# Refining a minibinder against a bacterial prolyl 4-hydroxylase domain protein

The target is a bacterial prolyl 4-hydroxylase alpha subunit Fe(2+) 2OG dioxygenase domain-containing protein.

Target sequence: MRIIKNWLRKDVGIDVRDYLFGCKYEYRSTSTNKSSNTFFISNFNLNTDQTIMWVAERLVKEFDYNIEVMRSYVNLQFTGMDGEWHVDDGDVTCLWMATKSLPKGSGEFETKDKKIKFDFNKLIIFDSQIPHRGMAPKELNTPRMTLAFKTRRA

Starting binder sequence: MAEEILEKLEELVEEKLKSPEDVKEVISLLRKMKDEADPDDVILFIVKVNKKIRNNEELSKAFRKFVKSR

Folding the sequences together gives this model.
């Protein structure tokens, strides 16, 4: 697991966050096909979304080998919308924490071994096969957005 | 060369963006500087363009249409 704090320049990160708030969301995302907790999702087409395509190009520069970005989407969670334990497809998952930092114990990213504080502009890069989940914020009316990129070695 | 393209992009974003042709010019300039400009500056300009055009269906469609030419 690799953690990059303040991944994007601050002004850029704020503007990407604002772009993500302006997206159209569907209330149909779950961690697995058996999960009962539903949260919001917006799926991106990397062939047509200029903002997300360029963020993906920036992400590629964090690797010293060739990667392909297979998919990108943003999850939006509010209180009660805990993610459940799951693994991802692909080789490496990249999650960018897009909303305001949350207190310890609220909205954390979890693996079986670690709990990672939700902080604005933090990028988490991890093996897609590691079981993980994103916990909901504890604060009412408080959004938790994660921009996801699923990647594989090219 | 990247500085000159960034100056042109700044002008387009601030003063024009009224037709699909303006949007095509923005995309063309971004492609020219893809490997030379700071990626963070490129993302910033893209977000500024989206803010100005997101409520204009014709311009938004034109902006999406040209991502594929790499």

All structures and binding changes described here are computed predictions, not laboratory measurements.

## Step 1: R64->A

Bearing the R64->A substitution, the binder is predicted to bind the target with about the same strength. Position 64 lies in binder helix 4, where a long, positive side chain gives way to a methyl group. Neither version can be placed reliably on the target, so there are no contacts to compare. The starting sequence remains the working design.

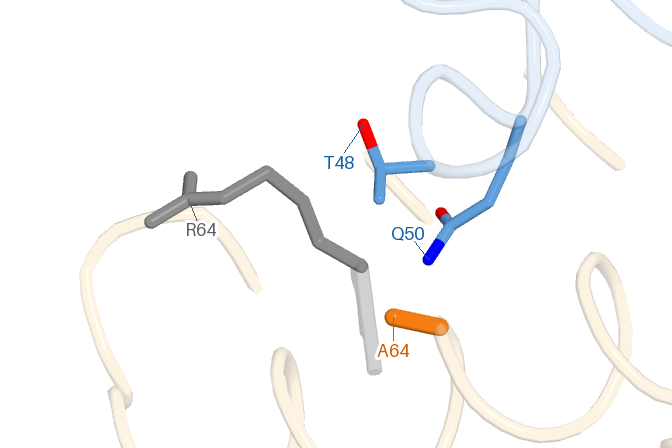
R64->A near target T48 and Q50, with the old side chain in gray, the new one in orange and target residues in blue. The close-ups each come from a single predicted structure, whose polar contacts are dashed; some don't hold up in repeat predictions, and the text doesn't count them.

## Step 2: L44->M and R64->L

Introduced together, L44->M and R64->L are a predicted setback for binding. The first puts a more flexible hydrophobic side chain in binder helix 3, and the second replaces a charge with a hydrocarbon in helix 4. The binding mode is uncertain before and after, so contacts cannot explain the decline. Neither substitution is kept.

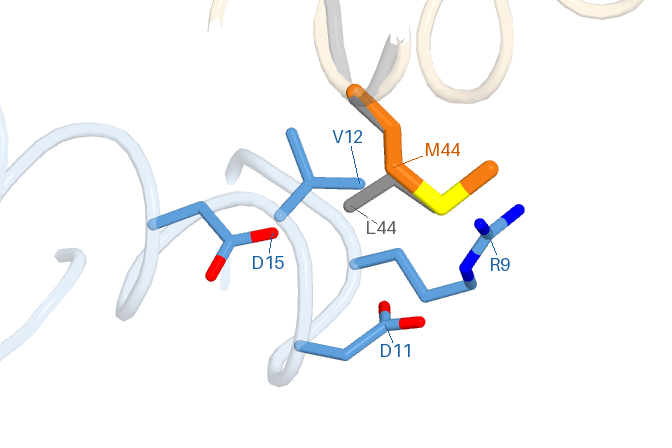
L44->M with target R9, D11, V12 and D15.

## Step 3: I46->T, R64->I and R70->M

The variant carrying I46->T, R64->I and R70->M is modelled as about as effective a binder as the working design. Binder helix 3 gains a small polar residue, while helix 4 and the chain's end each lose an arginine. The binder still has no well-defined place on the target, and the working design stays as it is.

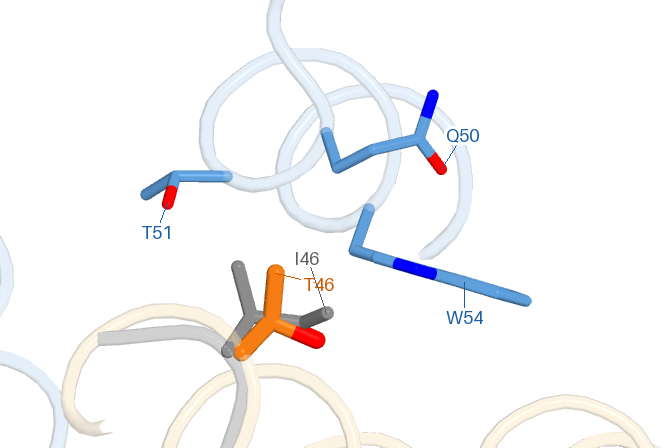
I46->T with target Q50, T51 and W54.

## Step 4: V47->A

V47->A is expected to strengthen the complex with the target greatly. The binder now settles into a defined position, with A47 in helix 3 resting against target D15.

Valine branches right next to the backbone, whereas alanine is compact and favors a helix. Removing that branch may let helix 3 seat properly, although this is an inference, since there is no reliable earlier complex for comparison. The gain belongs to this substitution alone, and A47 enters the working design.

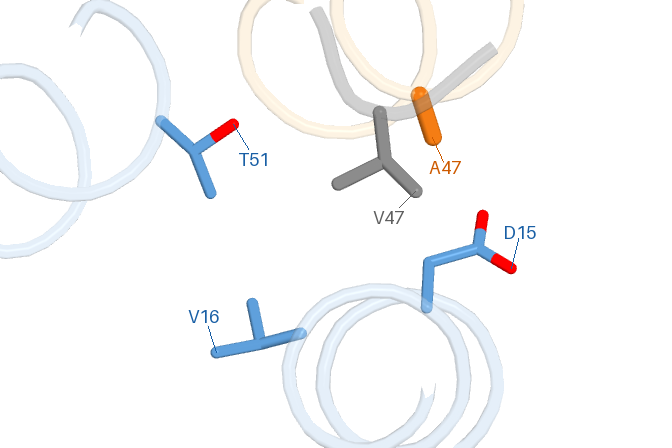
V47->A with target D15, V16 and T51.

## Step 5: N50->Q

With N50->Q, the binder is predicted to bind less tightly. In helix 3, N50 lies against target Y19 and hydrogen bonds to target T51. Glutamine, a methylene longer, keeps those interactions and also reaches target Q50 and the T51 backbone.

Elsewhere some contacts form, but binder K34 loses its salt bridge to target E57, and binder P39 loses contact with the same residue. Accommodating the longer amide may cost more than its local gains are worth. N50 stays.

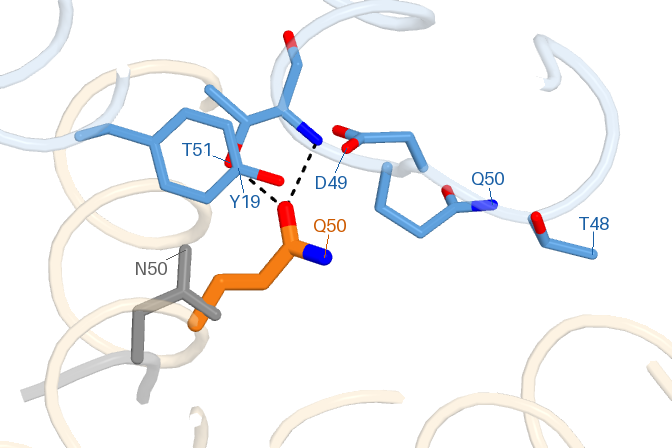
N50->Q with target Y19, Q50 and T51.

## Step 6: D40->E, K51->R and E57->P

For the variant with D40->E, K51->R and E57->P, the computed affinity improves. In binder helix 3, D40 already touches target R9 and V12 and forms a salt bridge with target R58. The longer E40 preserves all of this, adds packing against target L8 and R58, and hydrogen bonds to the R9 backbone.

Binder R51 pairs with target D15 just as the lysine does, and binder position 57, in helix 4, has no lasting contact in either form. Binder D38 gains a salt bridge to target R9 and binder P39 meets target W54, while binder N50 leaves target Y19. Glutamate's extra reach is a plausible source of the gain, but the substitutions are not tested separately. All three are carried forward.

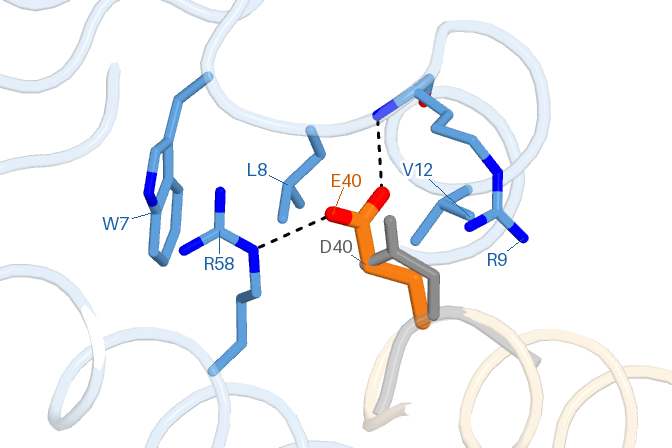
D40->E with target L8, R9, V12 and R58.

## Step 7: I43->V

Bearing I43->V, the binder is predicted to bind far less strongly. I43 projects from helix 3 into a hydrophobic patch formed by target V12, W54 and V55. Valine is only a carbon smaller, yet the variant no longer has a dependable binding position. This suggests that the patch needs to be filled closely. I43 is retained.

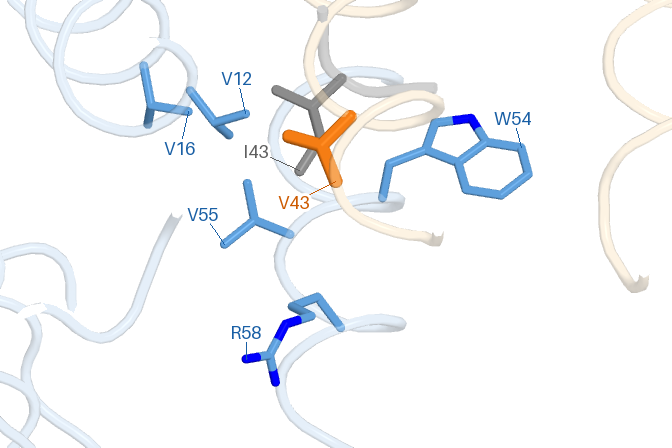
I43->V with target V12, W54 and V55.

## Step 8: E40->R

Introduced into this binder, E40->R is a large predicted setback. Binder E40 pairs with target R58 and lies beside target R9, so an arginine here would remove a salt bridge and bring positive charge into an already positive area. That repulsion probably helps explain why no reliable complex emerges. The working design keeps E40.

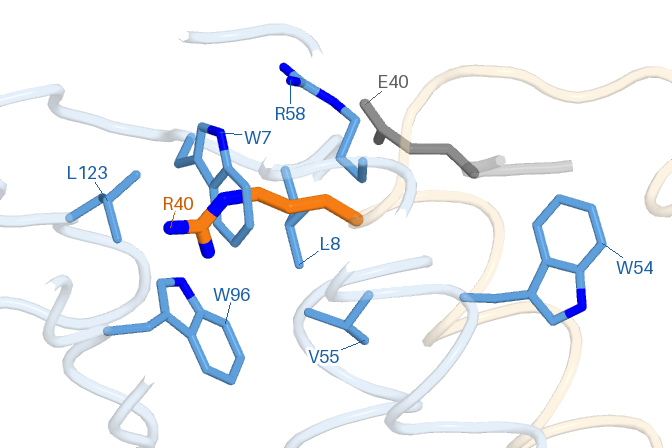
E40->R laid onto the earlier design's pose, with target L8, W54, V55 and R58.

## Step 9: I27->V, E40->K and D41->E

As a variant of the working design, the combination of I27->V, E40->K and D41->E is modelled as a weaker binder. It also docks differently. Binder K40 merely grazes target F21, and the network that E40 makes around target R9 and R58 is gone. Binder E41 lacks the salt bridge from D41 to target R9, and V27 in helix 2 loses a faint contact with target Q50.

The charge reversal at position 40 is the likeliest cause given step 8, though the other substitutions may contribute. None is kept.

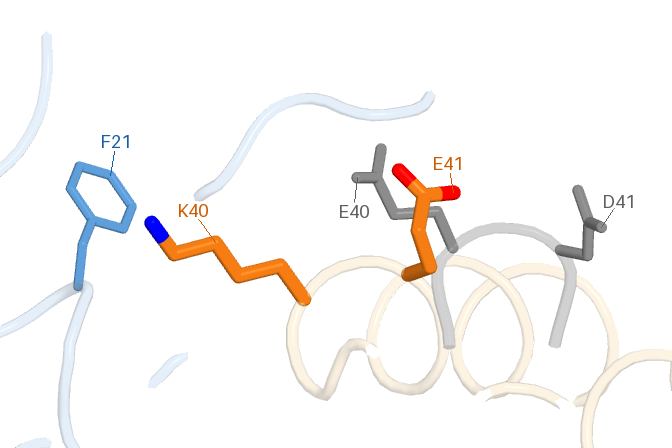
E40->K and D41->E with target F21, the old binder laid onto the new pose.

## Step 10: I43->F and K65->Y

I43->F and K65->Y are expected to weaken the complex severely. Binder F43 still meets target V12 and W54, but leaves V55 and spreads toward D15, V16 and T51. The binder shifts, breaking the salt bridges from its K34 to target E57 and from its D38 to target R9. In helix 4, Y65 gives up the lysine's marginal contact with target T48.

The rigid ring at position 43 may be too bulky for the space that isoleucine fills, although its effect is not isolated. Both substitutions are dropped.

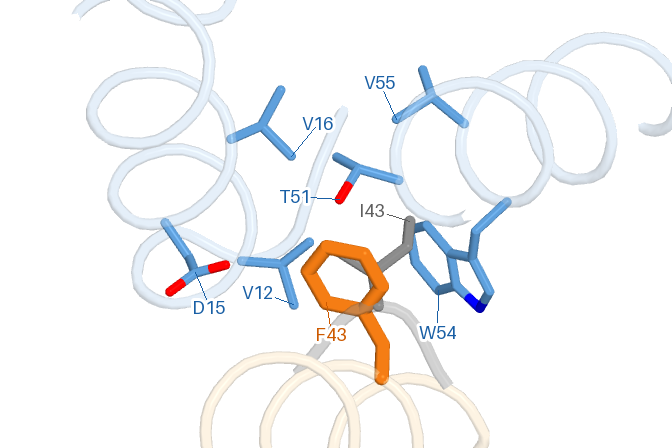
I43->F with target V12, D15, V16, T51, W54 and V55.

## Step 11: E40->I

With E40->I, the binder is predicted to bind far less tightly, and its placement becomes uncertain. Isoleucine could in principle suit target L8 and V12, but its side chain can neither pair with target R58 nor hydrogen bond to the R9 backbone. Since no positive charge is added, the result suggests that losing the carboxylate is costly in itself. E40 stays.

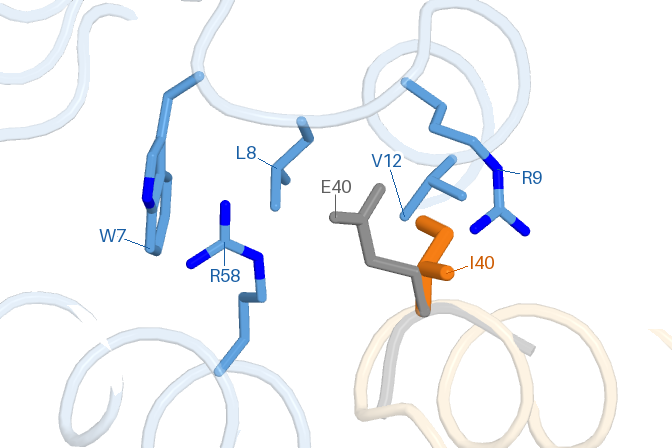
E40->I laid onto the earlier design's pose, with target L8, R9, V12 and R58.

## Step 12: I27->L and A47->W

For the variant with I27->L and A47->W, the computed affinity holds roughly steady. Binder W47 keeps the contact with target D15 and extends to D18 and Y19, while binder L27 makes no persistent contact. The binder shifts, separating its K34 from target E57 and its I46 from target T51, so gains and losses may cancel.

Tolerance of tryptophan suggests that valine's drawback at position 47 is its shape near the backbone rather than its size. The working design is unchanged.

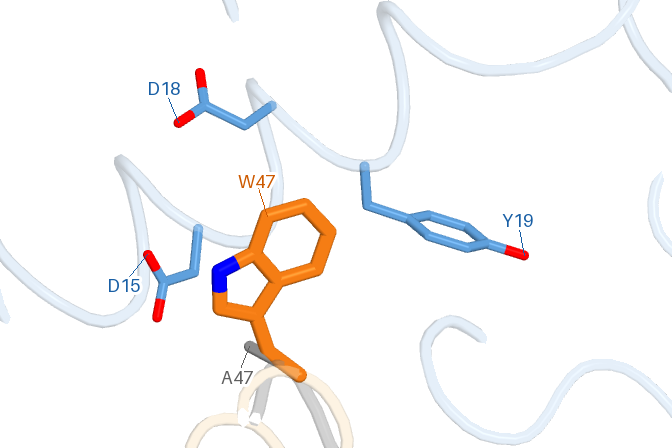
A47->W with target D15, D18 and Y19.

## Step 13: R31->H, D35->A and F66->W

Bearing R31->H, D35->A and F66->W, the binder has essentially unchanged predicted binding strength. H31 in helix 2 loses a glancing contact with target N47, and A35 removes a negative loop charge close to target E57. In helix 4, F66 lies against target N47 and T48, whereas W66 meets N47, Q50 and M53. Relieving the repulsion and enlarging the ring bring no net benefit in this combination, and none of the substitutions is adopted.

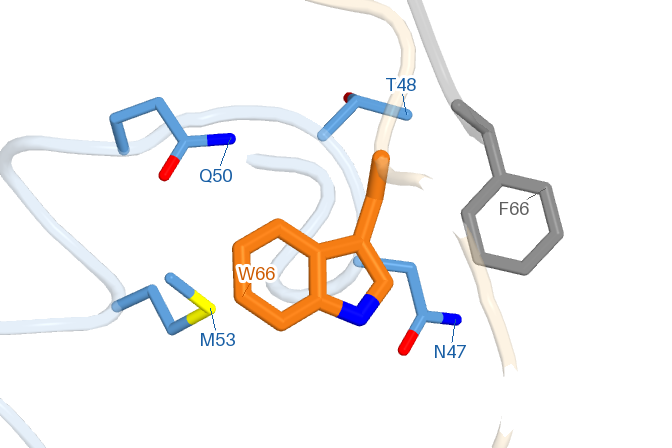
F66->W with target N47, T48, Q50 and M53.

## Step 14: K34->H, V42->I and I46->V

Together, K34->H, V42->I and I46->V are a setback for modelled binding. In binder helix 2, H34 touches target W54 but gives up the lysine's salt bridge to target E57. In helix 3, I42 contacts W54 as valine does, while the shortened V46 retains target Q50 and T51 but no longer reaches W54.

The binder shifts, and its P39 comes away from target W54, E57 and R58. Poorer seating around W54 may outweigh the contacts gained elsewhere, but no single substitution can be blamed. The variant is set aside.

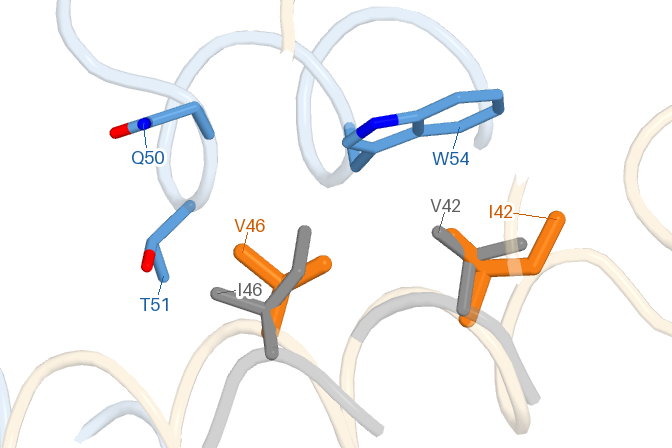
I46->V and V42->I with target Q50, T51 and W54.

## Step 15: V42->I and I43->L

The variant with V42->I and I43->L is predicted to be a far weaker binder. Binder I42 again keeps its contact with target W54. Binder L43 retains target V12, W54 and V55 and adds L8 and V16, but the binder moves, pulling its K34 from target E57 and its P39 from W54.

Leucine matches isoleucine in size but branches differently. Alongside steps 7 and 10, this points to a strict shape requirement at position 43, although I42 may share responsibility. Neither substitution is kept.

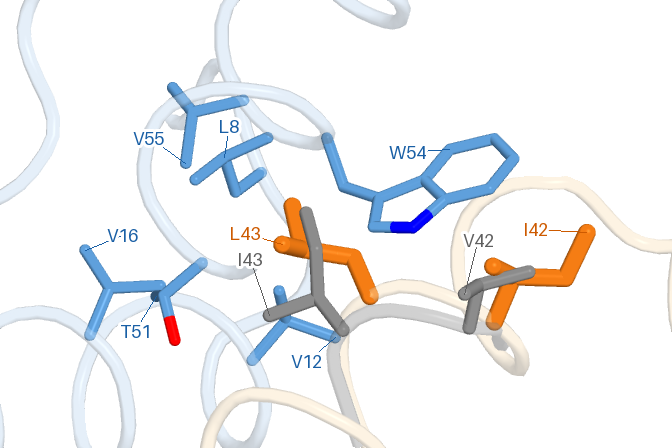
I43->L and V42->I with target L8, V12, V16, W54 and V55.

## Step 16: E40->Y

E40->Y is expected to weaken the complex greatly. Tyrosine covers target L8, R9, V12 and R58, as glutamate does, and also reaches W54. However, the salt bridge to R58 and the hydrogen bond to the R9 backbone disappear, and the shifted binder loses contacts with target E57. Extra packing apparently cannot replace these polar interactions. E40 remains.

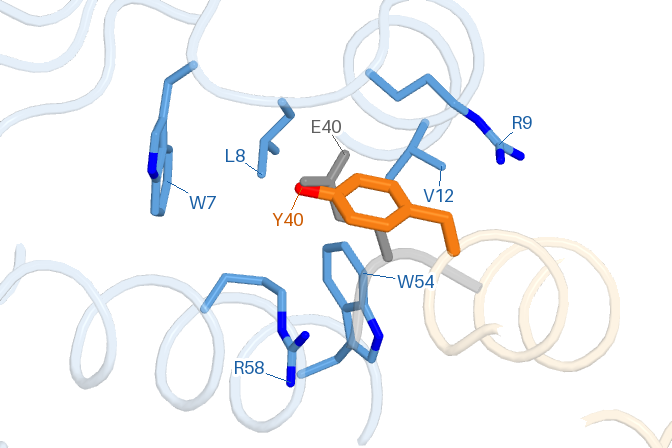
E40->Y with target L8, R9, V12, W54 and R58.

## Step 17: L44->H and R54->Q

With L44->H and R54->Q, the binder is predicted to bind more tightly. In helix 3, L44 rests against target D11 and V12. H44 keeps the D11 contact, leaves V12 and hydrogen bonds to target D15, so a polar ring seems to suit this acidic edge.

Binder position 54 lies in a loop and makes no sustained contact in either form. Elsewhere, binder V67 meets target Q50, while the salt bridges from binder K34 and D38 are lost, suggesting that neither is essential. The histidine offers the most direct explanation, but a contribution from Q54 cannot be excluded. Both substitutions are kept.

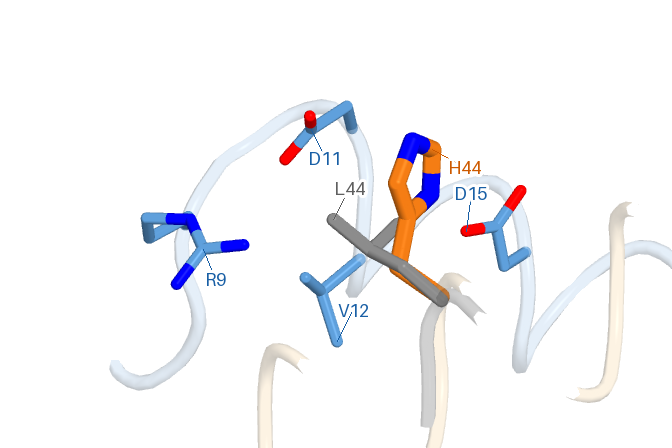
L44->H with target R9, D11, V12 and D15.

## The resulting design

The best design overall carries D40->E, L44->H, V47->A, K51->R, R54->Q and E57->P. It is predicted to bind far better than the starting binder, with a confidently modelled interface.

Final binder sequence: MAEEILEKLEELVEEKLKSPEDVKEVISLLRKMKDEADPEDVIHFIAKVNRKIQNNPELSKAFRKFVKSR

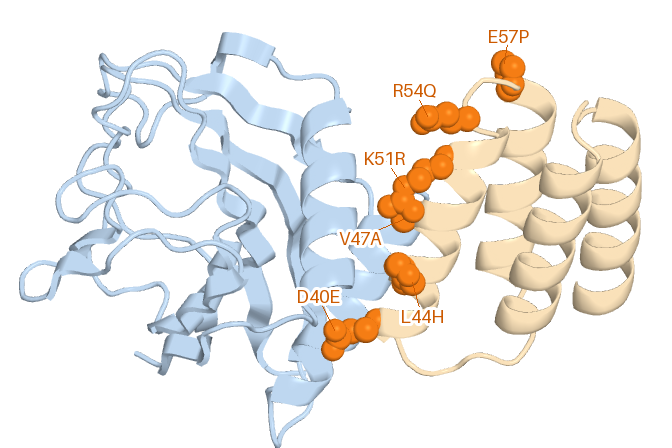
The whole final complex, with the target in pale blue, the binder in pale orange and side chains that differ from the start as orange spheres.

## What this target wants from a binder

The predictions favor an interface carried by binder helix 3, with a closely fitted hydrophobic center. Binder I43 sits against target V12, W54 and V55, while binder P39 and V42 also contact W54. Binder I46, joined by V67 from helix 4, rests against target Q50.

Around that center, the predictions favor complementary polar groups. Glutamate at binder position 40 engages target R58 and the R9 backbone, and binder D41 pairs with the R9 side chain. Target D15 takes a hydrogen bond from binder H44, a salt bridge from R51 and close contact from A47.

The models argue against valine at binder position 47, against positive, aliphatic or aromatic replacements for E40, and against lengthening N50 to glutamine. Every variant with valine, leucine or phenylalanine at position 43 also fares far worse. Several of these variants touch more of the target locally, so preserving the fit and charge pairing of helix 3 appears to matter more than adding contacts.